Mutating a minibinder against a HicA family toxin

The target is an addiction module toxin of the HicA family, from Acidithiobacillus.

Target sequence: MNKREKLLAKAQMGAELSYSEFQTLLTQQGWRYSGHEGSHAKWVSPAGTRLMIQDSKGKAKRYQVRLFLKSLDKEVL

Starting binder sequence: DEERRRLARELDQVEQEATGENEELAMEIHILIAEIIENANQLDEETIRRFRRRLRRIIRRFARKAPRLARRLLRIYRRFFQ

The two are predicted to dock like this:
């Protein structure tokens, strides 16, 4: 399993991601950073869907990863 | 719009506390913040009413599950929407 598939699978299993891993995962799925507002980093998908993510003491917040995964599922359709 | 960014910052404080206490509440606040930030330069009354309704709904939904945080959200609601 390549690195791209590894991070996605890790997130789908509900394993905790570092903030860096979450940023990498977003990039691997074609999302791009588009700025920030305070602690919220703005990201945009190839389809134009927007999400906000935050660094939580070096970790990704689990509910934000879940929102991202939910967004991926909608875009597959 | 600086007032909407101030609203988002105050809501962010509650989101941070909710993250460790009630993850469902943290998620709902996070989604609202994202919408406020995305529409920060739109001052139309419909957009403002939508934010008001969303925040009121969150407060009602969590009044019993997370009463301390819901009361903080209610104070924010009154400051920005009354």
């Amino acid at each position: 399993m390549n690195k791209r598939e590894k991070l996605l699978a890790k997130a789908q299993m509900g394993a905790e991601l570092s903030y860096s891993e979450f940023q990498t995962l977003l990039t691997q799925q074609g999302w791009r950073y588009s700025g920030h507002e305070g602690s919220h980093a703005k990201w945009v998908s190839p389809a134009g869907t927007r999400l906000m993510i935050q660094d939580s003491k070096g970790k990704a917040k689990r509910y934000q990863v879940r929102l991202f995964l939910k967004s991926l599922d909608k875009e597959v359709l | 719009d600086e007032e909407r960014r101030r609203l988002a910052r105050e809501l962010d404080q509650v989101e941070q506390e909710a993250t460790g206490e009630n993850e469902e509440l943290a998620m709902e606040i996070h989604i609202l913040i994202a919408e406020i930030i995305e529409n920060a330069n739109q001052l139309d009354e419909e957009t403002i009413r939508r934010f008001r309704r969303r925040l009121r709904r969150i407060i009602r939904r969590f009044a019993r599950k997370a009463p301390r945080l819901a009361r903080r959200l209610l104070r924010i609601y009154r400051r920005f929407f009354q």

All structures and outcomes here are computed predictions about the interface, and none has been checked by experiment.

1. Q: The starting binder is the first working design. Its His30, on helix 2, hydrogen-bonds to the target's Gln64 and Met52 backbone and packs against Met52, Tyr63 and Gln64. What does H30D do? A: The predicted effect is strongly negative. No reliable binding arrangement emerges, perhaps because a short, charged aspartate cannot reproduce the ring's packing and hydrogen bonds.

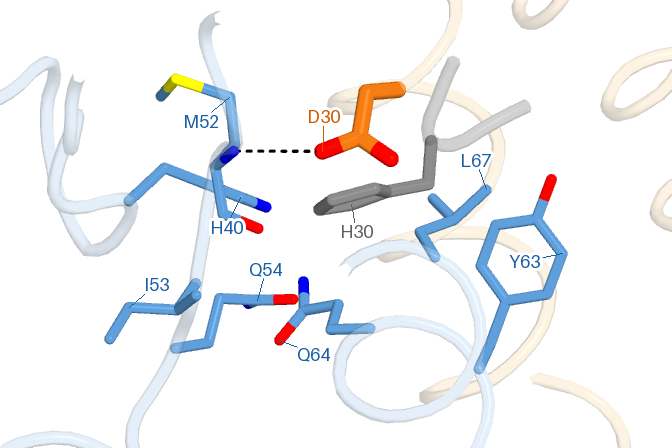
H30D, with the old side chain gray, the new one orange, and target residues including Met52, Tyr63 and Gln64 blue. Dashes in these pictures mark polar contacts in a single prediction; a bond that most other predictions lack is treated as absent in the text.

2. Q: Binder Met27, on helix 2, lies against target Tyr63 and Leu67. How does M27V fare? A: It is predicted to destabilize the complex. Valine keeps Tyr63 but loses Leu67, probably for lack of reach. Binder Thr19 also switches from target Lys61 to Tyr63.

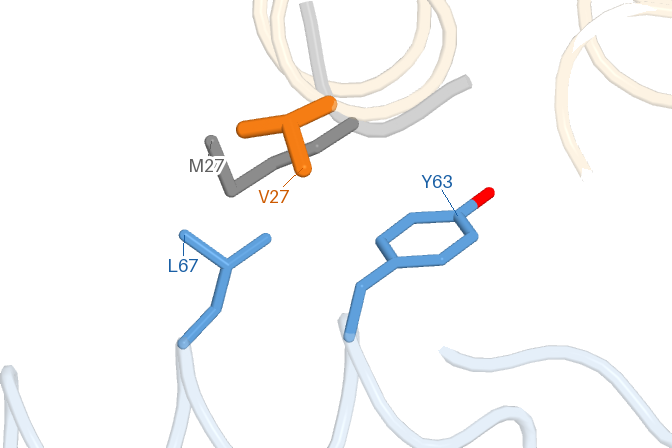
M27V beside target Tyr63 and Leu67.

3. Q: Binder His30 sits among target Met52, Tyr63 and Gln64. What happens with H30K? A: This is predicted to destabilize the complex greatly, and the binder cannot be placed with confidence. Lysine has length but presumably lacks the ring's shape and bonding geometry.

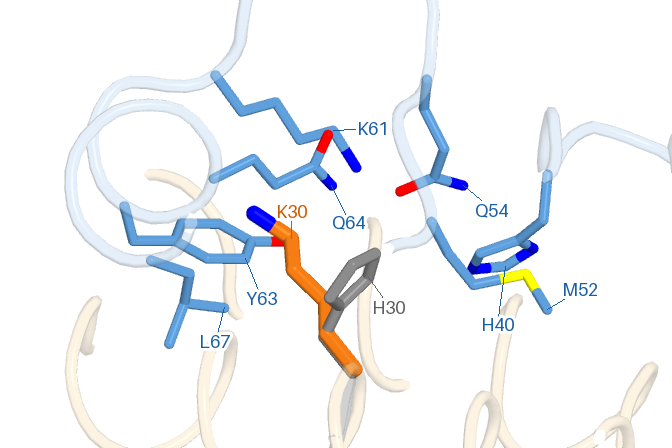
H30K laid onto the working design's pose, near target Met52, Tyr63 and Gln64.

4. Q: Binder Ile31, on helix 2, rests on target Leu67. What does I31L do? A: The predicted effect is neutral, so the working design keeps isoleucine. Leucine makes the same contact, as seems reasonable for an equally sized hydrophobic residue.

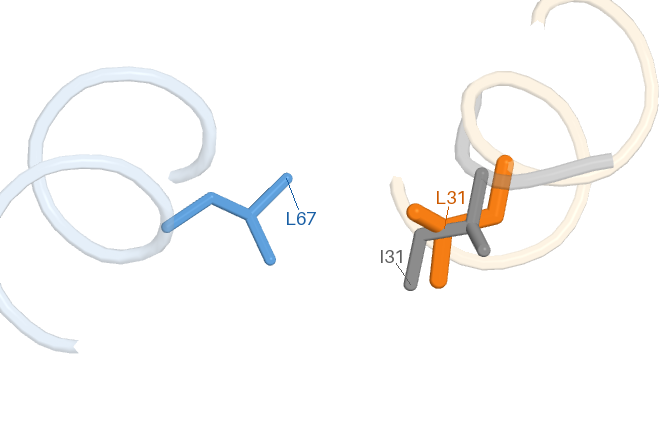
I31L beside target Leu67.

5. Q: Binder Glu15, on helix 1, hydrogen-bonds to target His40 and Tyr63. What follows from E15P? A: The predicted effect is large and negative, leaving no dependable model of the complex. Proline cannot form those bonds and probably distorts the helix too.

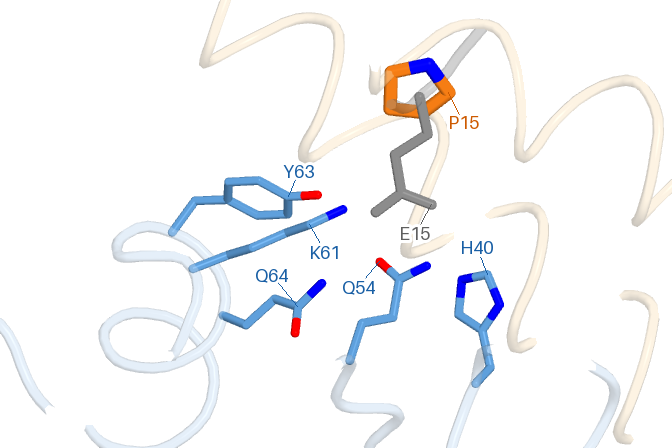
E15P laid onto the working design's pose, near target His40, Lys61 and Tyr63.

6. Q: Binder Ala8, on helix 1, has no consistent contact with the target. How does A8I fare? A: It is predicted to stabilize the complex and joins the working design. Isoleucine only grazes target Glu37, whose salt bridge passes from binder Arg5 to Arg4, while binder Ile37 gains contact with target His40. The benefit may come from these indirect adjustments.

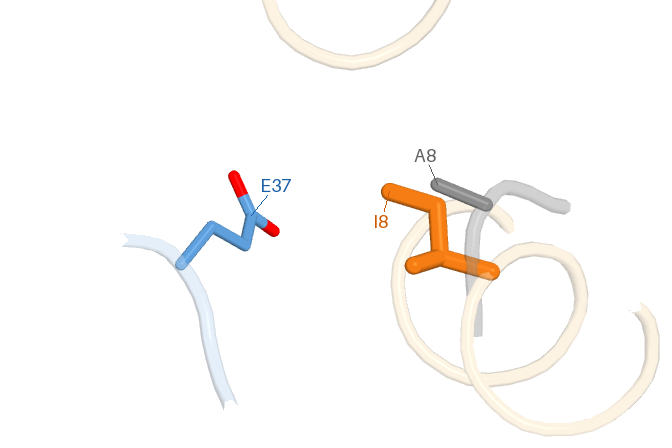
A8I beside target Glu37.

7. Q: Binder His30 still hydrogen-bonds to the target's Met52 backbone and Gln64, and leans on Tyr63. What does H30N do? A: The predicted effect is strongly negative. Asparagine keeps the backbone bond, but the binder shifts, putting it against target Leu51, Met52 and Leu67, away from Tyr63 and Gln64. Helix 1 trades bonds to target Ser39, Gln54 and His40 for new contacts with Lys61 and Tyr63. The backbone bond alone seems insufficient to hold the original arrangement.

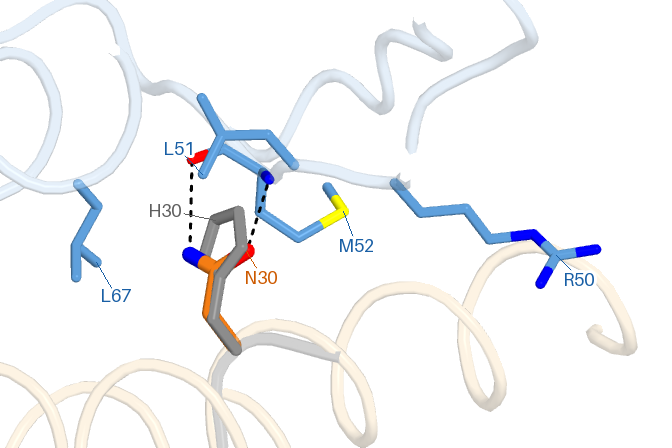
H30N with the old binder laid onto the new pose, near target Leu51, Met52 and Leu67.

8. Q: On binder helix 2, Ala26 touches target Tyr63, His30 meets Met52, Tyr63 and Gln64, and Ile37 covers Glu37, His40 and Met52. What comes of combining A26L, H30Y and I37F? A: Together they are predicted to destabilize the complex severely. No trustworthy placement is found. Three larger side chains may overcrowd the interface, though none can be blamed individually.

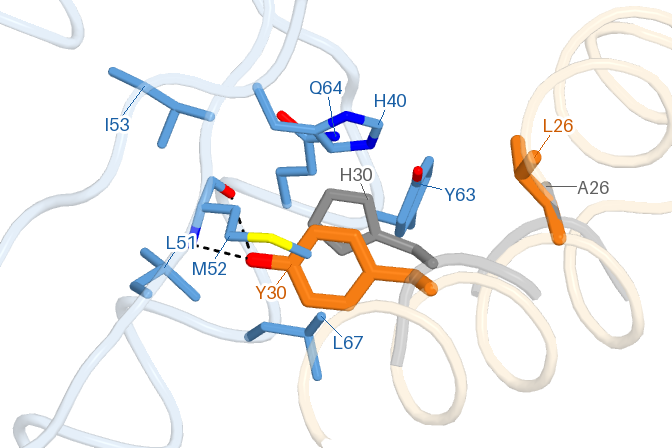
H30Y and A26L amid target residues including Met52, Tyr63 and Gln64.

9. Q: On binder helix 1, Arg5 brushes target Glu37, Asp12 hydrogen-bonds to target Ser39 and Gln54, and Glu15 to target His40, Tyr63 and Gln64. What do R5E, D12Q and E15M do together? A: Their predicted effect is strongly negative, and the binder's position becomes uncertain. Removing two carboxylates from this polar network is a plausible cause, as is adding negative charge near target Glu37.

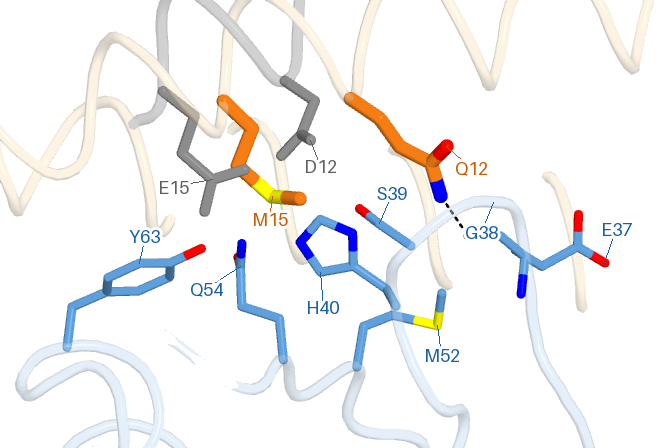
E15M and D12Q near target Ser39, His40, Gln54 and Tyr63.

10. Q: Binder Gln16, on helix 1, makes only glancing contact with target Lys61. What happens with Q16D? A: The predicted effect is positive, and the working design now carries A8I and Q16D. Aspartate forms a salt bridge with Lys61, and this pairing of opposite charges likely explains the gain.

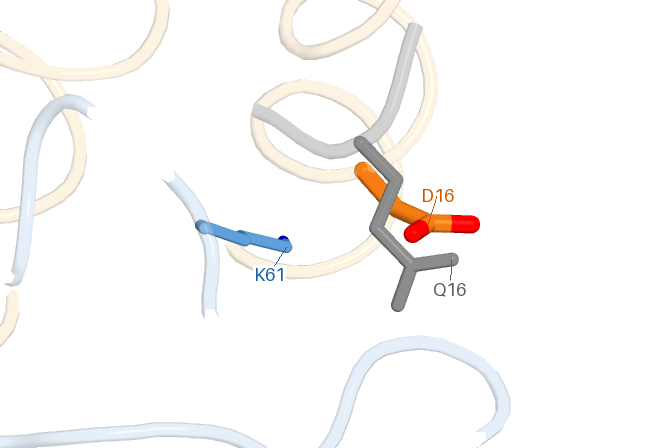
Q16D beside target Lys61.

11. Q: Binder Arg4 pairs with target Glu37, while Asp12 bonds to target Ser39 and Gln54, and Glu15 to target His40 and Tyr63. How do R4K, D12S and E15D fare on helix 1? A: The trio is predicted to destabilize the complex. Lys4 loses the salt bridge, Ser12 merely skims His40, and Asp15 bonds only to Tyr63. Binder Glu23 gains packing against Tyr63, apparently too little to offset the lost polar contacts.

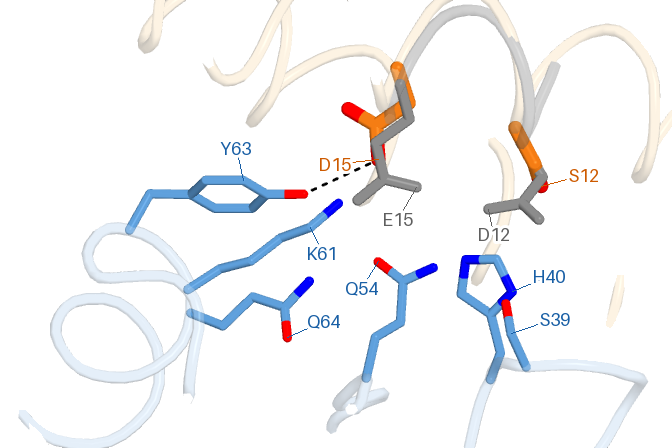
E15D and D12S near target Ser39, His40, Gln54 and Tyr63.

12. Q: Binder Ile33, on helix 2, packs against target His40. What does I33E do? A: The predicted effect is negative. Glutamate hydrogen-bonds to His40, but binder Glu15 loses its own bond to that ring, and binder Ile8 loses packing with target Glu37. The two binder glutamates may compete for one partner.

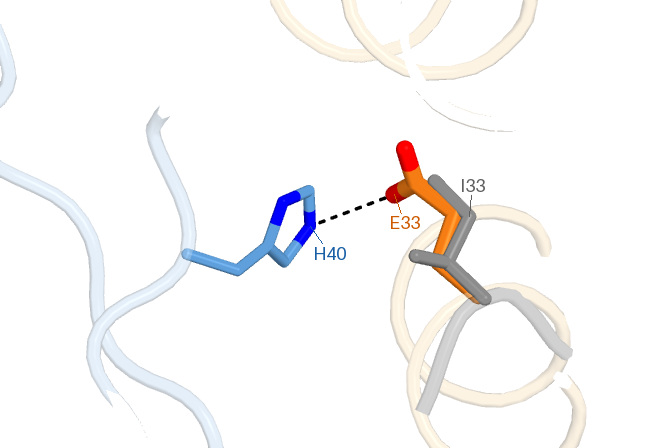
I33E beside target His40.

13. Q: Binder Ile8 rests on target Glu37, binder Ile37 on target Glu37, His40 and Met52, and binder Glu38 on target Arg50. What follows from I8V, I37F and E38Q? A: This design is predicted to destabilize the complex greatly. Val8 and Gln38 scarcely reach their partners, Phe37 loses His40, and binder Arg4 loses its salt bridge. These losses probably add up, but their shares cannot be separated.

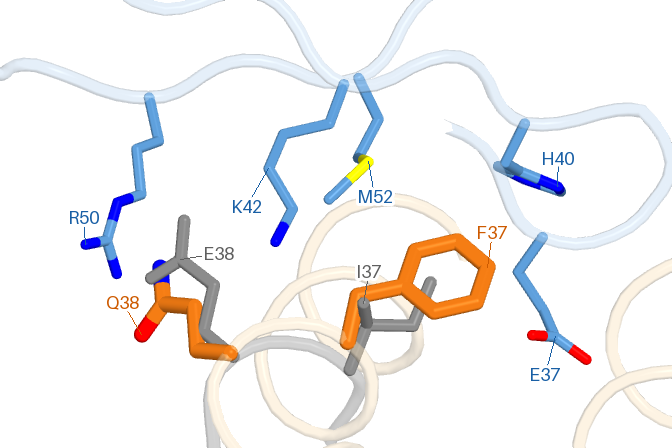
I37F and E38Q near target Glu37, His40, Arg50 and Met52.

14. Q: Binder Met27 spans target Tyr63 and Leu67. How does M27E fare? A: Predicted stability is essentially unchanged, and methionine stays. Glutamate keeps both contacts, unlike valine, suggesting that reach matters more here than hydrophobicity.

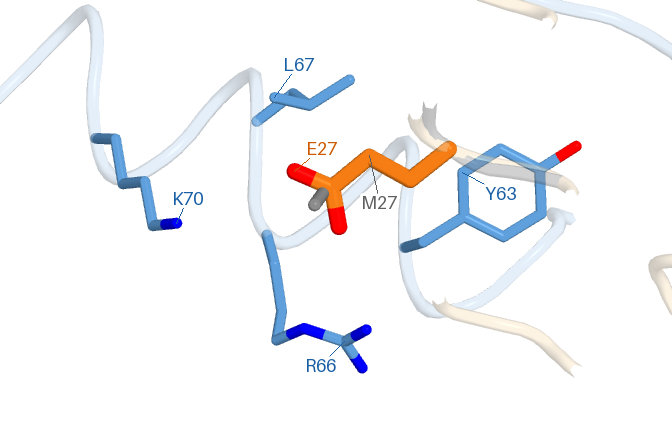
M27E near target Tyr63, Arg66, Leu67 and Lys70.

15. Q: On binder helix 2, Ile31 contacts target Leu67, Ile33 contacts target His40, and Ala34 just reaches target Met52. What do I31L, I33V and A34V do together? A: They are predicted to stabilize the complex, and all three enter the working design. Val34 packs against Met52, Val33 keeps His40, and Leu31 only brushes Leu67. Binder Asp12 now hydrogen-bonds to target His40 instead of Ser39 and Gln54, Glu15 gains a salt bridge with target Lys61, and Ile8 loses its packing with target Glu37. Fuller coverage of Met52 may help, but the credit belongs to the combination.

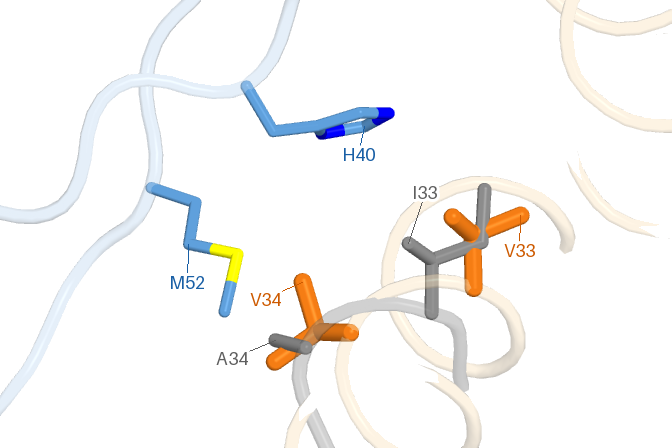
I33V and A34V beside target His40 and Met52.

16. Q: Binder Asp1, in a loop, has no lasting target contact, Asp12 bonds to target His40, and Met27 lies on target Tyr63 and Leu67. What comes of D1N, D12S and M27L? A: The predicted effect is neutral, and the working design stands. Asn1 remains uninvolved, Leu27 keeps both contacts, and Ser12 lightly touches target Ser39 and His40. New contacts may compensate: binder Glu15 bonds to target His40, and binder Thr19 engages target Lys61 and Tyr63.

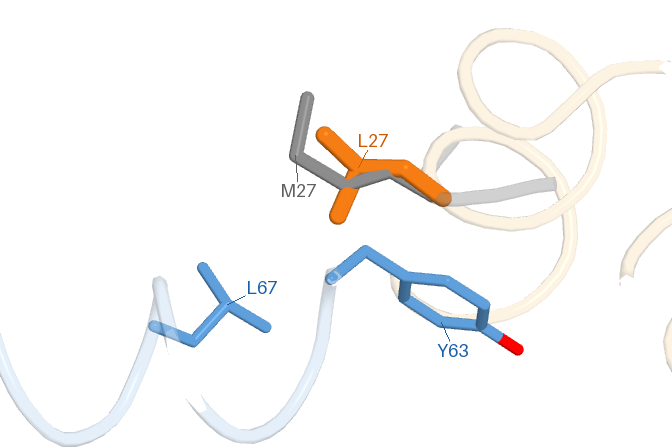
M27L beside target Tyr63 and Leu67.

The best overall is design 15, which carries A8I, Q16D, I31L, I33V and A34V. Its interface is confidently modelled, and the predicted effect relative to the start is strongly positive.

Final binder sequence: DEERRRLIRELDQVEDEATGENEELAMEIHLLVVEIIENANQLDEETIRRFRRRLRRIIRRFARKAPRLARRLLRIYRRFFQ

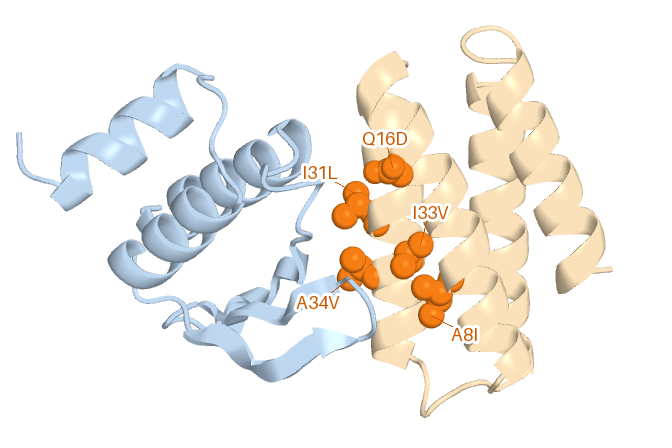
The whole final complex, with the target pale blue, the binder pale orange, and side chains that differ from the start as orange spheres.

Against this target, the predictions favor a histidine at binder position 30, bonding to the target's Met52 backbone and Gln64 while packing against Met52 and Tyr63. Around it, they favor aliphatic residues at 33, 34 and 37 to cover target His40 and Met52, and a side chain at 27 long enough to reach both Tyr63 and Leu67. Complementary charges complete the modelled interface: binder Glu15 and Asp16 pair with target Lys61, binder Glu23 with target Arg66, and binder Arg4 with target Glu37. Isoleucine is preferred to alanine at position 8, possibly for indirect reasons.

The predictions argue against replacing binder His30, or placing proline at 15, valine at 27 or glutamate at 33. They also disfavor the combinations that put phenylalanine at 37 or alter Asp12 and Glu15 together, although no single mutation in those sets can be held responsible.